Residue replacements in a nanobody designed against a Fusobacterium DUF1904 family protein

The starting design was a 118-residue nanobody (VHH) with no reliably predicted position on its target, a DUF1904 family protein from Fusobacterium.

Target sequence: MPFVKISGISKEKVIEISEDLKNIIVKETETPKERIRVFYDSTVEIFDQKEVTERIMIDIQWLPRPKEMREKVSQAYFSYFEDRGYKNIRIYFEDINKEYYFVKN

Starting design: ELQLVESGGGLVQAGGSLTVSCAASGRPLSRFISGWSRQAPGKERELVAVILRKGNTYYADTVKGRFTISRDNAKNTLYLQMNSLKPEDTAMYYCAAGEGWFRGPDYWGQGTQVTVSG

The predicted pose of the binder on its target:
Amino acid sequence: MPFVKISGISKEKVIEISEDLKNIIVKETETPKERIRVFYDSTVEIFDQKEVTERIMIDIQWLPRPKEMREKVSQAYFSYFEDRGYKNIRIYFEDINKEYYFVKN
Amino acid sequence: ELQLVESGGGLVQAGGSLTVSCAASGRPLSRFISGWSRQAPGKERELVAVILRKGNTYYADTVKGRFTISRDNAKNTLYLQMNSLKPEDTAMYYCAAGEGWFRGPDYWGQGTQVTVSG
Repeated sequence: MPFVKISGISKEKVIEISEDLKNIIVKETETPKERIRVFYDSTVEIFDQKEVTERIMIDIQWLPRPKEMREKVSQAYFSYFEDRGYKNIRIYFEDINKEYYFVKN
Repeated sequence: ELQLVESGGGLVQAGGSLTVSCAASGRPLSRFISGWSRQAPGKERELVAVILRKGNTYYADTVKGRFTISRDNAKNTLYLQMNSLKPEDTAMYYCAAGEGWFRGPDYWGQGTQVTVSG
């Protein structure tokens, strides 16, 4: 159940690339695409009293997976964004504890 | 439904090698994400190795480079080859399989004991 939150780019760009971001996780984990959710995060980084406009921050929450899988998803995301002219990319993973995760459909 | 039965556990000296097997029945193991978990006395169960339907493999840091997971689809059997065994590898080893990461594995075996004497 991956939740992918991304900041540092426009909402329009997140909409445009969201399927590519999901497809990378599908390839590396065999997670069904419909279980992957992408969020635009409108937060703004402040550094030296100024807004940072060229740092992409990606936060991924998912049910526990091997460390190597995190590394491969990270490398694929780095390559994806670098090929499109973005730089200064940071990715953080957090495991979802399923005892605290509740779903109603 | 899918049933999983582990075998091949035993006592082995540190530095030695051992292969554990998981015979699957009822459904093809290749239709599942499958793997091995282990549990030492008084500790939580931890994921050791995973093999995807396409055959990609992933390992816990504590065993990477020493353990190899494989799947024989013709025999419907999952293997864990364990090399360079250490006393801290002592645990009950469980075979597990599931359709994805959402709920964890849907199917578990009963386990096979591996004991590494030092």

All structures and outcomes described here were predicted computationally, and none was checked by experiment. Residues are numbered sequentially along each chain, not by an antibody scheme. Every replacement was in the binder, and each candidate was built from and compared with the current lead, initially the starting design.

(1) L52N in CDR2 was combined with F102M in CDR3, and predicted affinity decreased. A hydrophobic leucine became a polar amide, and an aromatic ring became a flexible thioether. Neither design could be placed reliably on the target, so no contact could explain the decrease.

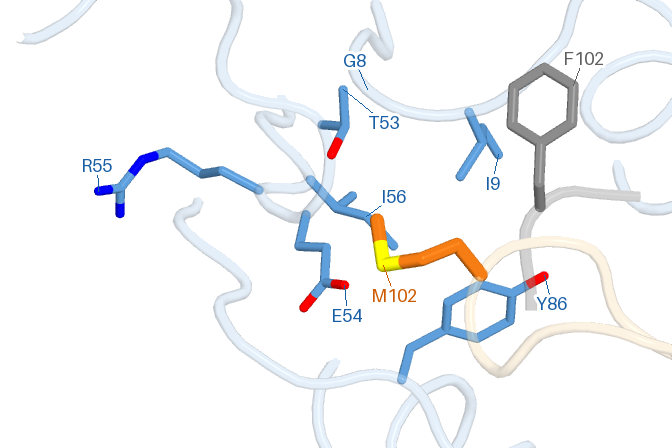
Binder replacement F102M, with the old side chain in gray, the new one in orange and target residues, including E54, R55 and I56, in blue. The close-ups each come from a single predicted structure, whose polar contacts are dashed; the description keeps to bonds found in a majority of the models.

(2) The candidate carrying L52K in CDR2 and W101D in CDR3 ranked lower. Both replacements put a charge in place of a hydrophobic side chain. Lost nonpolar surface may have mattered, but the binding geometry remained uncertain.

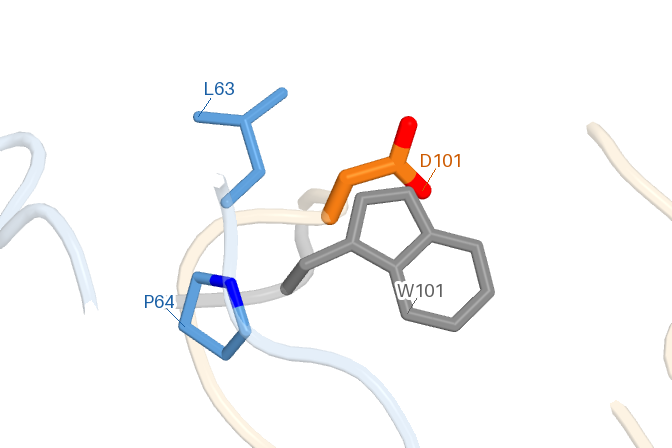
Binder replacement W101D with target L63 and P64.

(3) Pairing I33K in CDR1 with W101D was computed to be unfavorable. Two hydrophobic residues again became charged, and no dependable arrangement emerged to show which was responsible.

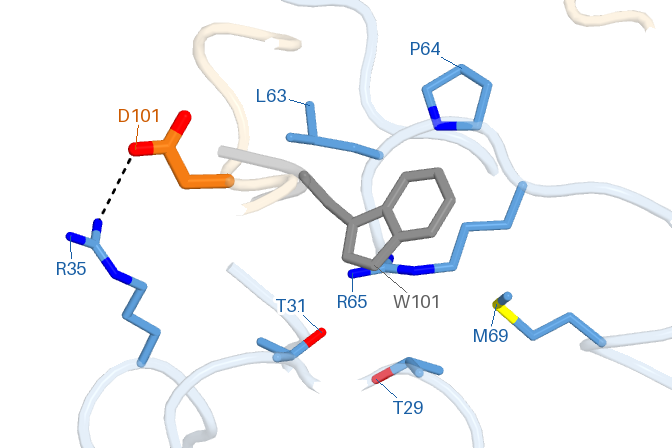
Binder replacement W101D with target residues including T31, R35 and R65.

(4) With L52Y and Y58Q, both in CDR2, predicted affinity was lower. The loop gained an aromatic ring at one position and lost one at the other. Its placement stayed unresolved, leaving the result unexplained.

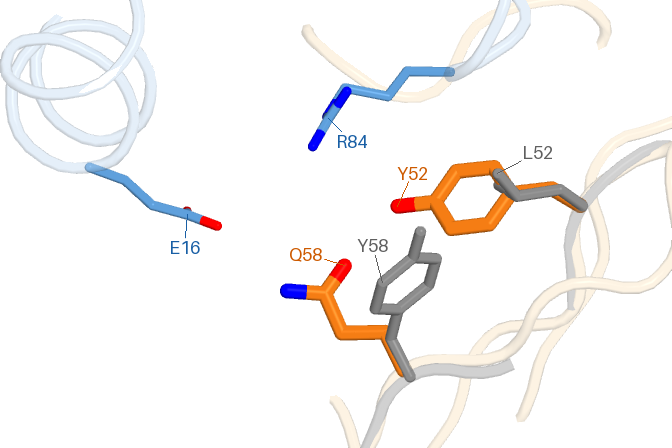
Binder replacements L52Y and Y58Q with target E16 and R84.

(5) W101D and F102M, adjacent in CDR3, left predicted affinity essentially unchanged. Removing both aromatic side chains carried no apparent net cost, but it did not settle the nanobody on a defined site.

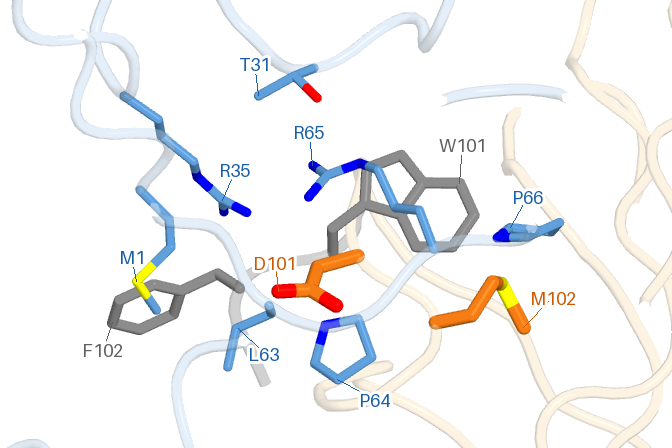
Binder replacements W101D and F102M with target residues including M1, R35 and R65.

(6) The candidate with R53E in CDR2 and R103H in CDR3 ranked about level with the current lead. It did adopt a defined position. Binder E53, now opposite in charge, lay against target P32 and formed salt bridges with R35 and R65, while binder H103 rested on target P64 and D95 and hydrogen-bonded to the latter. These plausible contacts brought no predicted gain, and the starting design remained the current lead.

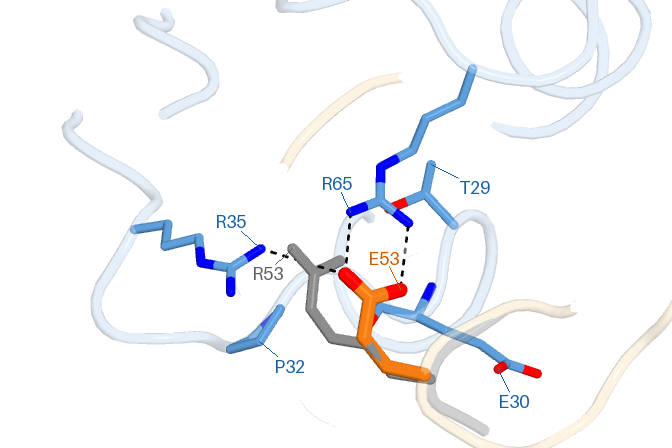
Binder replacement R53E with target residues including P32, R35 and R65.

(7) T57H and Y59P were introduced into CDR2, and predicted affinity increased. The nanobody now had a defined position, yet H57 made no consistent contact and P59 only grazed target P66 and E68. Between them, binder Y58 lay against target P66, E68, M69 and K72. Proline restricts the backbone and may have helped present that ring, although the two replacements were not separated. This candidate became the current lead.

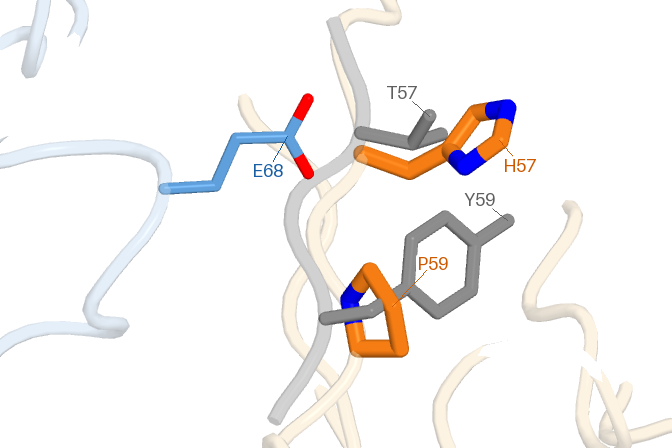
Binder replacements T57H and Y59P with target E68.

(8) Y58F in CDR2, together with W101D and G104E in CDR3, had a positive predicted effect. F58 kept the tyrosine's contacts with target P66, E68, M69 and K72, suggesting that the hydroxyl was dispensable. W101 had covered target T31, R65, P66 and M69 and hydrogen-bonded to the T29 backbone. D101 instead formed a salt bridge with target R65, lay against R35 and hydrogen-bonded to the M1 backbone. Where G104 had only brushed target L63, E104 paired with target K98.

Elsewhere, binder D61 gained a hydrogen bond to the target K67 backbone and a salt bridge with R70, and binder F102 took over from binder L52 in contacting target M69. Matching acidic side chains to the target's basic ones probably contributed, but no single replacement could be credited. All three were carried forward.

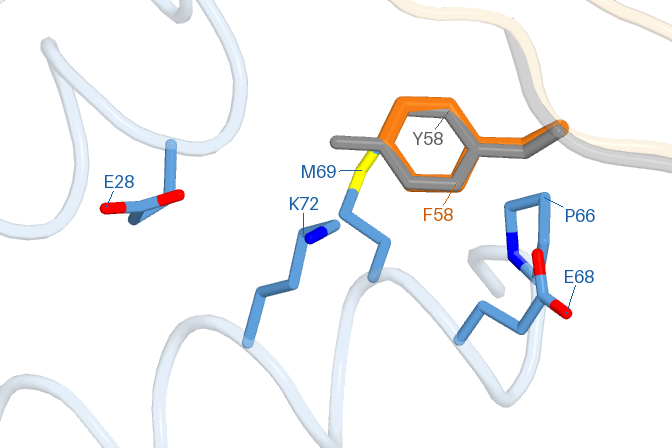
Binder replacement Y58F with target E28, P66, E68, M69 and K72.

(9) F58K and P59D, neighbors in CDR2, lowered predicted affinity sharply. The nanobody no longer had a reliable position. Lysine removed the ring that had spanned target P66 to K72, and aspartate both released the proline constraint and would have brought a negative charge near target E68. Either could have disrupted the site.

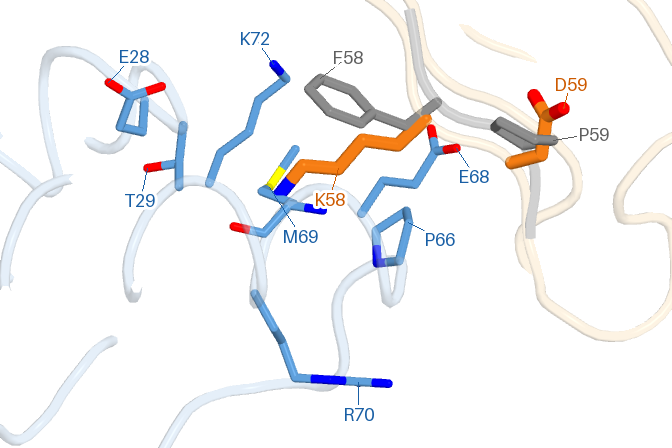
Binder replacements F58K and P59D with target residues including P66, E68, M69 and K72.

(10) The candidate combining F58V in CDR2 with D101F and R103Y in CDR3 ranked far lower. The smaller V58 still touched target P66, E68 and M69 but no longer reached K72. F101 lay against target R65 without the aspartate's salt bridge or its hydrogen bond to M1. R103 had contacted target L63 and hydrogen-bonded to the P64 backbone, whereas Y103 simply rested on P64 and R65. Binder L52 also lost target T29, and binder D61 lost its bonds to K67 and R70. The added aromatic surface apparently could not offset these losses.

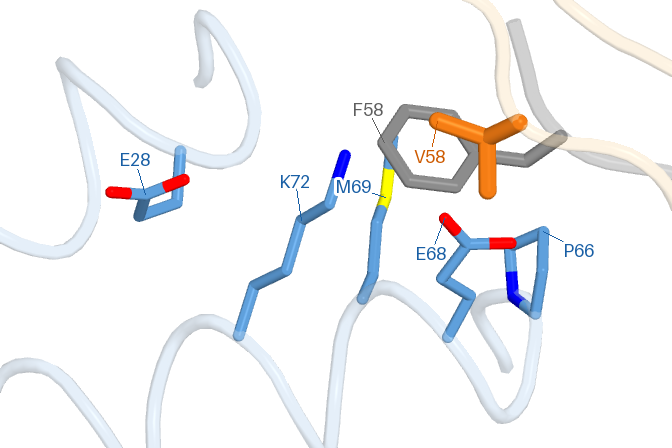
Binder replacement F58V with target E28, P66, E68, M69 and K72.

(11) For F58T in CDR2 with F102L in CDR3, the predicted effect was strongly negative. Both phenylalanines had contacted target M69, with F102 also touching R65, and without them the placement became uncertain. Small, polar threonine was probably a poor substitute for the broad face of F58, though a contribution from leucine could not be excluded.

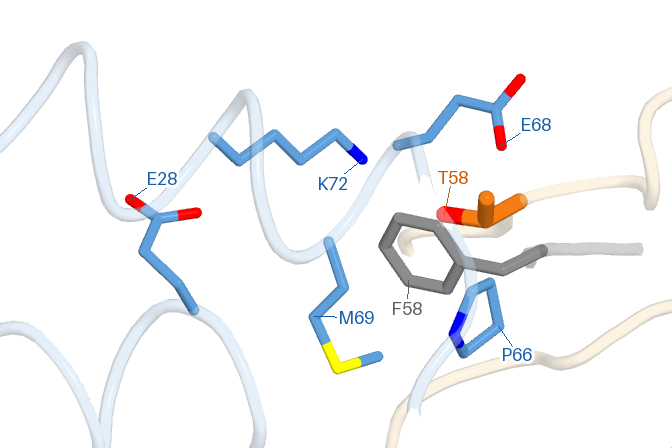
Binder replacement F58T with target E28, P66, E68, M69 and K72.

(12) L52D and F58L, both in CDR2, were computed to be highly unfavorable. No well-defined complex remained. L52 had lain against target T29 and E30, so aspartate there would have faced a like charge. Leucine kept position 58 hydrophobic but lacked the flat ring, which may have added to the loss.

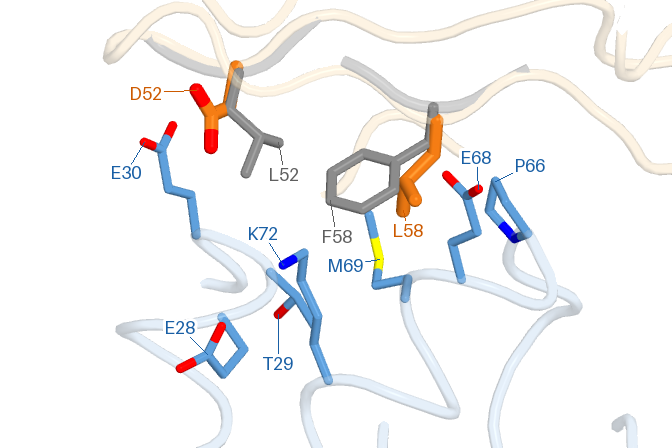
Binder replacements L52D and F58L with target residues including T29, E30, P66 and M69.

(13) With I33D in CDR1 and F102W in CDR3, predicted affinity was much lower. The nanobody again lost its defined position. I33 had contacted target E30, which an aspartate would be expected to repel, and tryptophan may have been too bulky beside target R65 and M69. Candidate 8 remained the current lead.

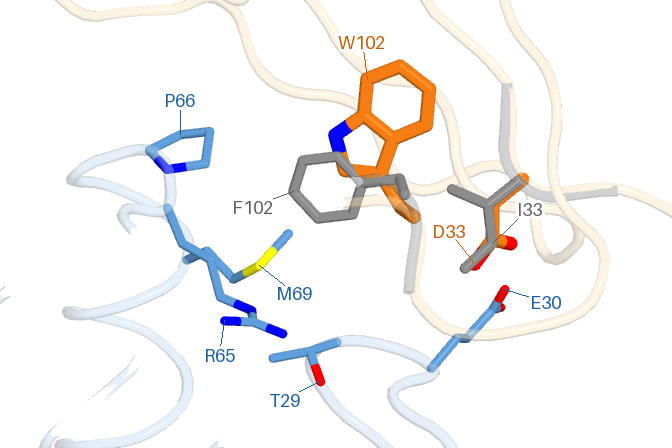
Binder replacements I33D and F102W with target residues including E30, R65 and M69.

(14) The candidate carrying K54S in CDR2 and G98A in CDR3 ranked higher. S54 gave up the lysine's hydrogen bond to the target K27 backbone but kept the bond from its own backbone to E30. Position 98 made no consistent target contact before or after. Binder D101 gained a salt bridge with target R35, while binder D61 lost its bridge with R70. The direct contacts did not explain the gain, although alanine may have stiffened CDR3. Both replacements were retained.

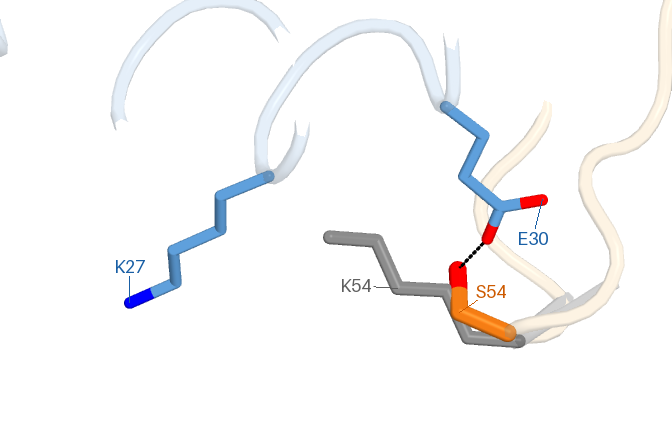
Binder replacement K54S with target K27 and E30.

(15) G100Y and F102N were introduced into CDR3, and predicted affinity decreased greatly. Y100 lay against target P32, which glycine had only skimmed. However, N102 made no consistent contact where phenylalanine had covered target R65 and M69, and binder I33 lost target E30. Removing nonpolar contact with M69 was a plausible cause, as was losing glycine's flexibility. Neither replacement was kept.

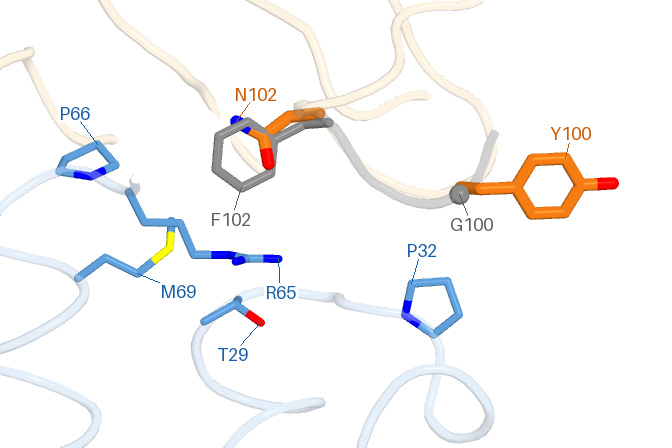
Binder replacements G100Y and F102N with target residues including P32, R65 and M69.

(16) F102M and R103L, adjacent in CDR3, were computed to be favorable. M102 kept contact with target M69 but not R65. R103 had touched target L63 and P64 and hydrogen-bonded to the P64 backbone, whereas L103 lay against L63 and R65. Binder D101 additionally reached target P32. Removing a positive charge near R65 while preserving nonpolar contact may have helped, although the individual effects were unknown. Both replacements were retained.

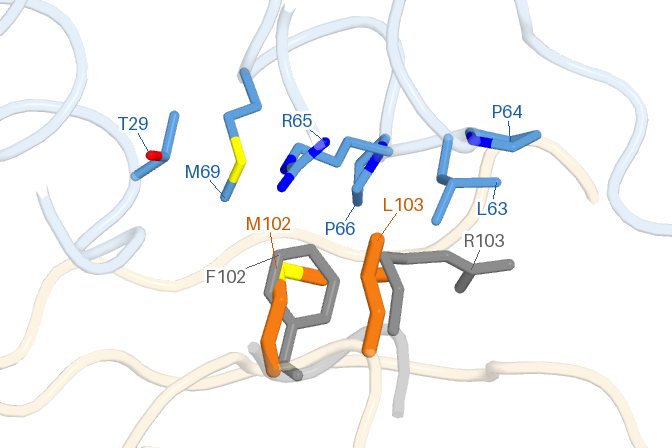
Binder replacements F102M and R103L with target residues including L63, R65 and M69.

Candidate 16 was the best design overall and ranked far higher than the starting design. It carried K54S, T57H, Y58F, Y59P, G98A, W101D, F102M, R103L and G104E, and its interface was predicted with confidence.

Final design: ELQLVESGGGLVQAGGSLTVSCAASGRPLSRFISGWSRQAPGKERELVAVILRSGNHFPADTVKGRFTISRDNAKNTLYLQMNSLKPEDTAMYYCAAAEGDMLEPDYWGQGTQVTVSG

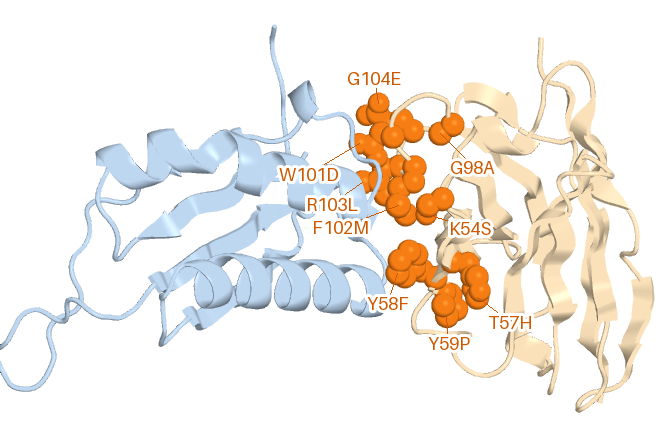
The whole final complex, with the target in pale blue, the binder in pale orange and side chains that differ from the start as orange spheres.

For this target, the predictions favored an aromatic ring at binder position 58, lying across target P66 and the helical residues E68, M69 and K72. Binder framework residues flanked it in the final model: L47 touched target P66, K64 paired with target E68, and D61 bonded to the target K67 backbone and once more to R70. Around target E30, the favored arrangement used hydrophobic binder residues I33 and L52, a salt bridge from R53, and backbone hydrogen bonds from positions 53 and 54.

In CDR3, the predictions favored two acids flanking two nonpolar residues. Binder D101 paired with target R35 and R65, and binder E104 finally paired with R35 rather than K98. Between them, M102 covered target M69, and L103 covered target L63 and R65. Context mattered, since W101D and F102M together had brought no gain in the unsettled starting design.

The predictions disfavored non-aromatic residues at binder position 58, charged residues at 33 or 52, loss of the acid at 101, and a bulky residue at 100 combined with a polar one at 102. Because every candidate carried several replacements, each of these preferences remained an inference from combinations.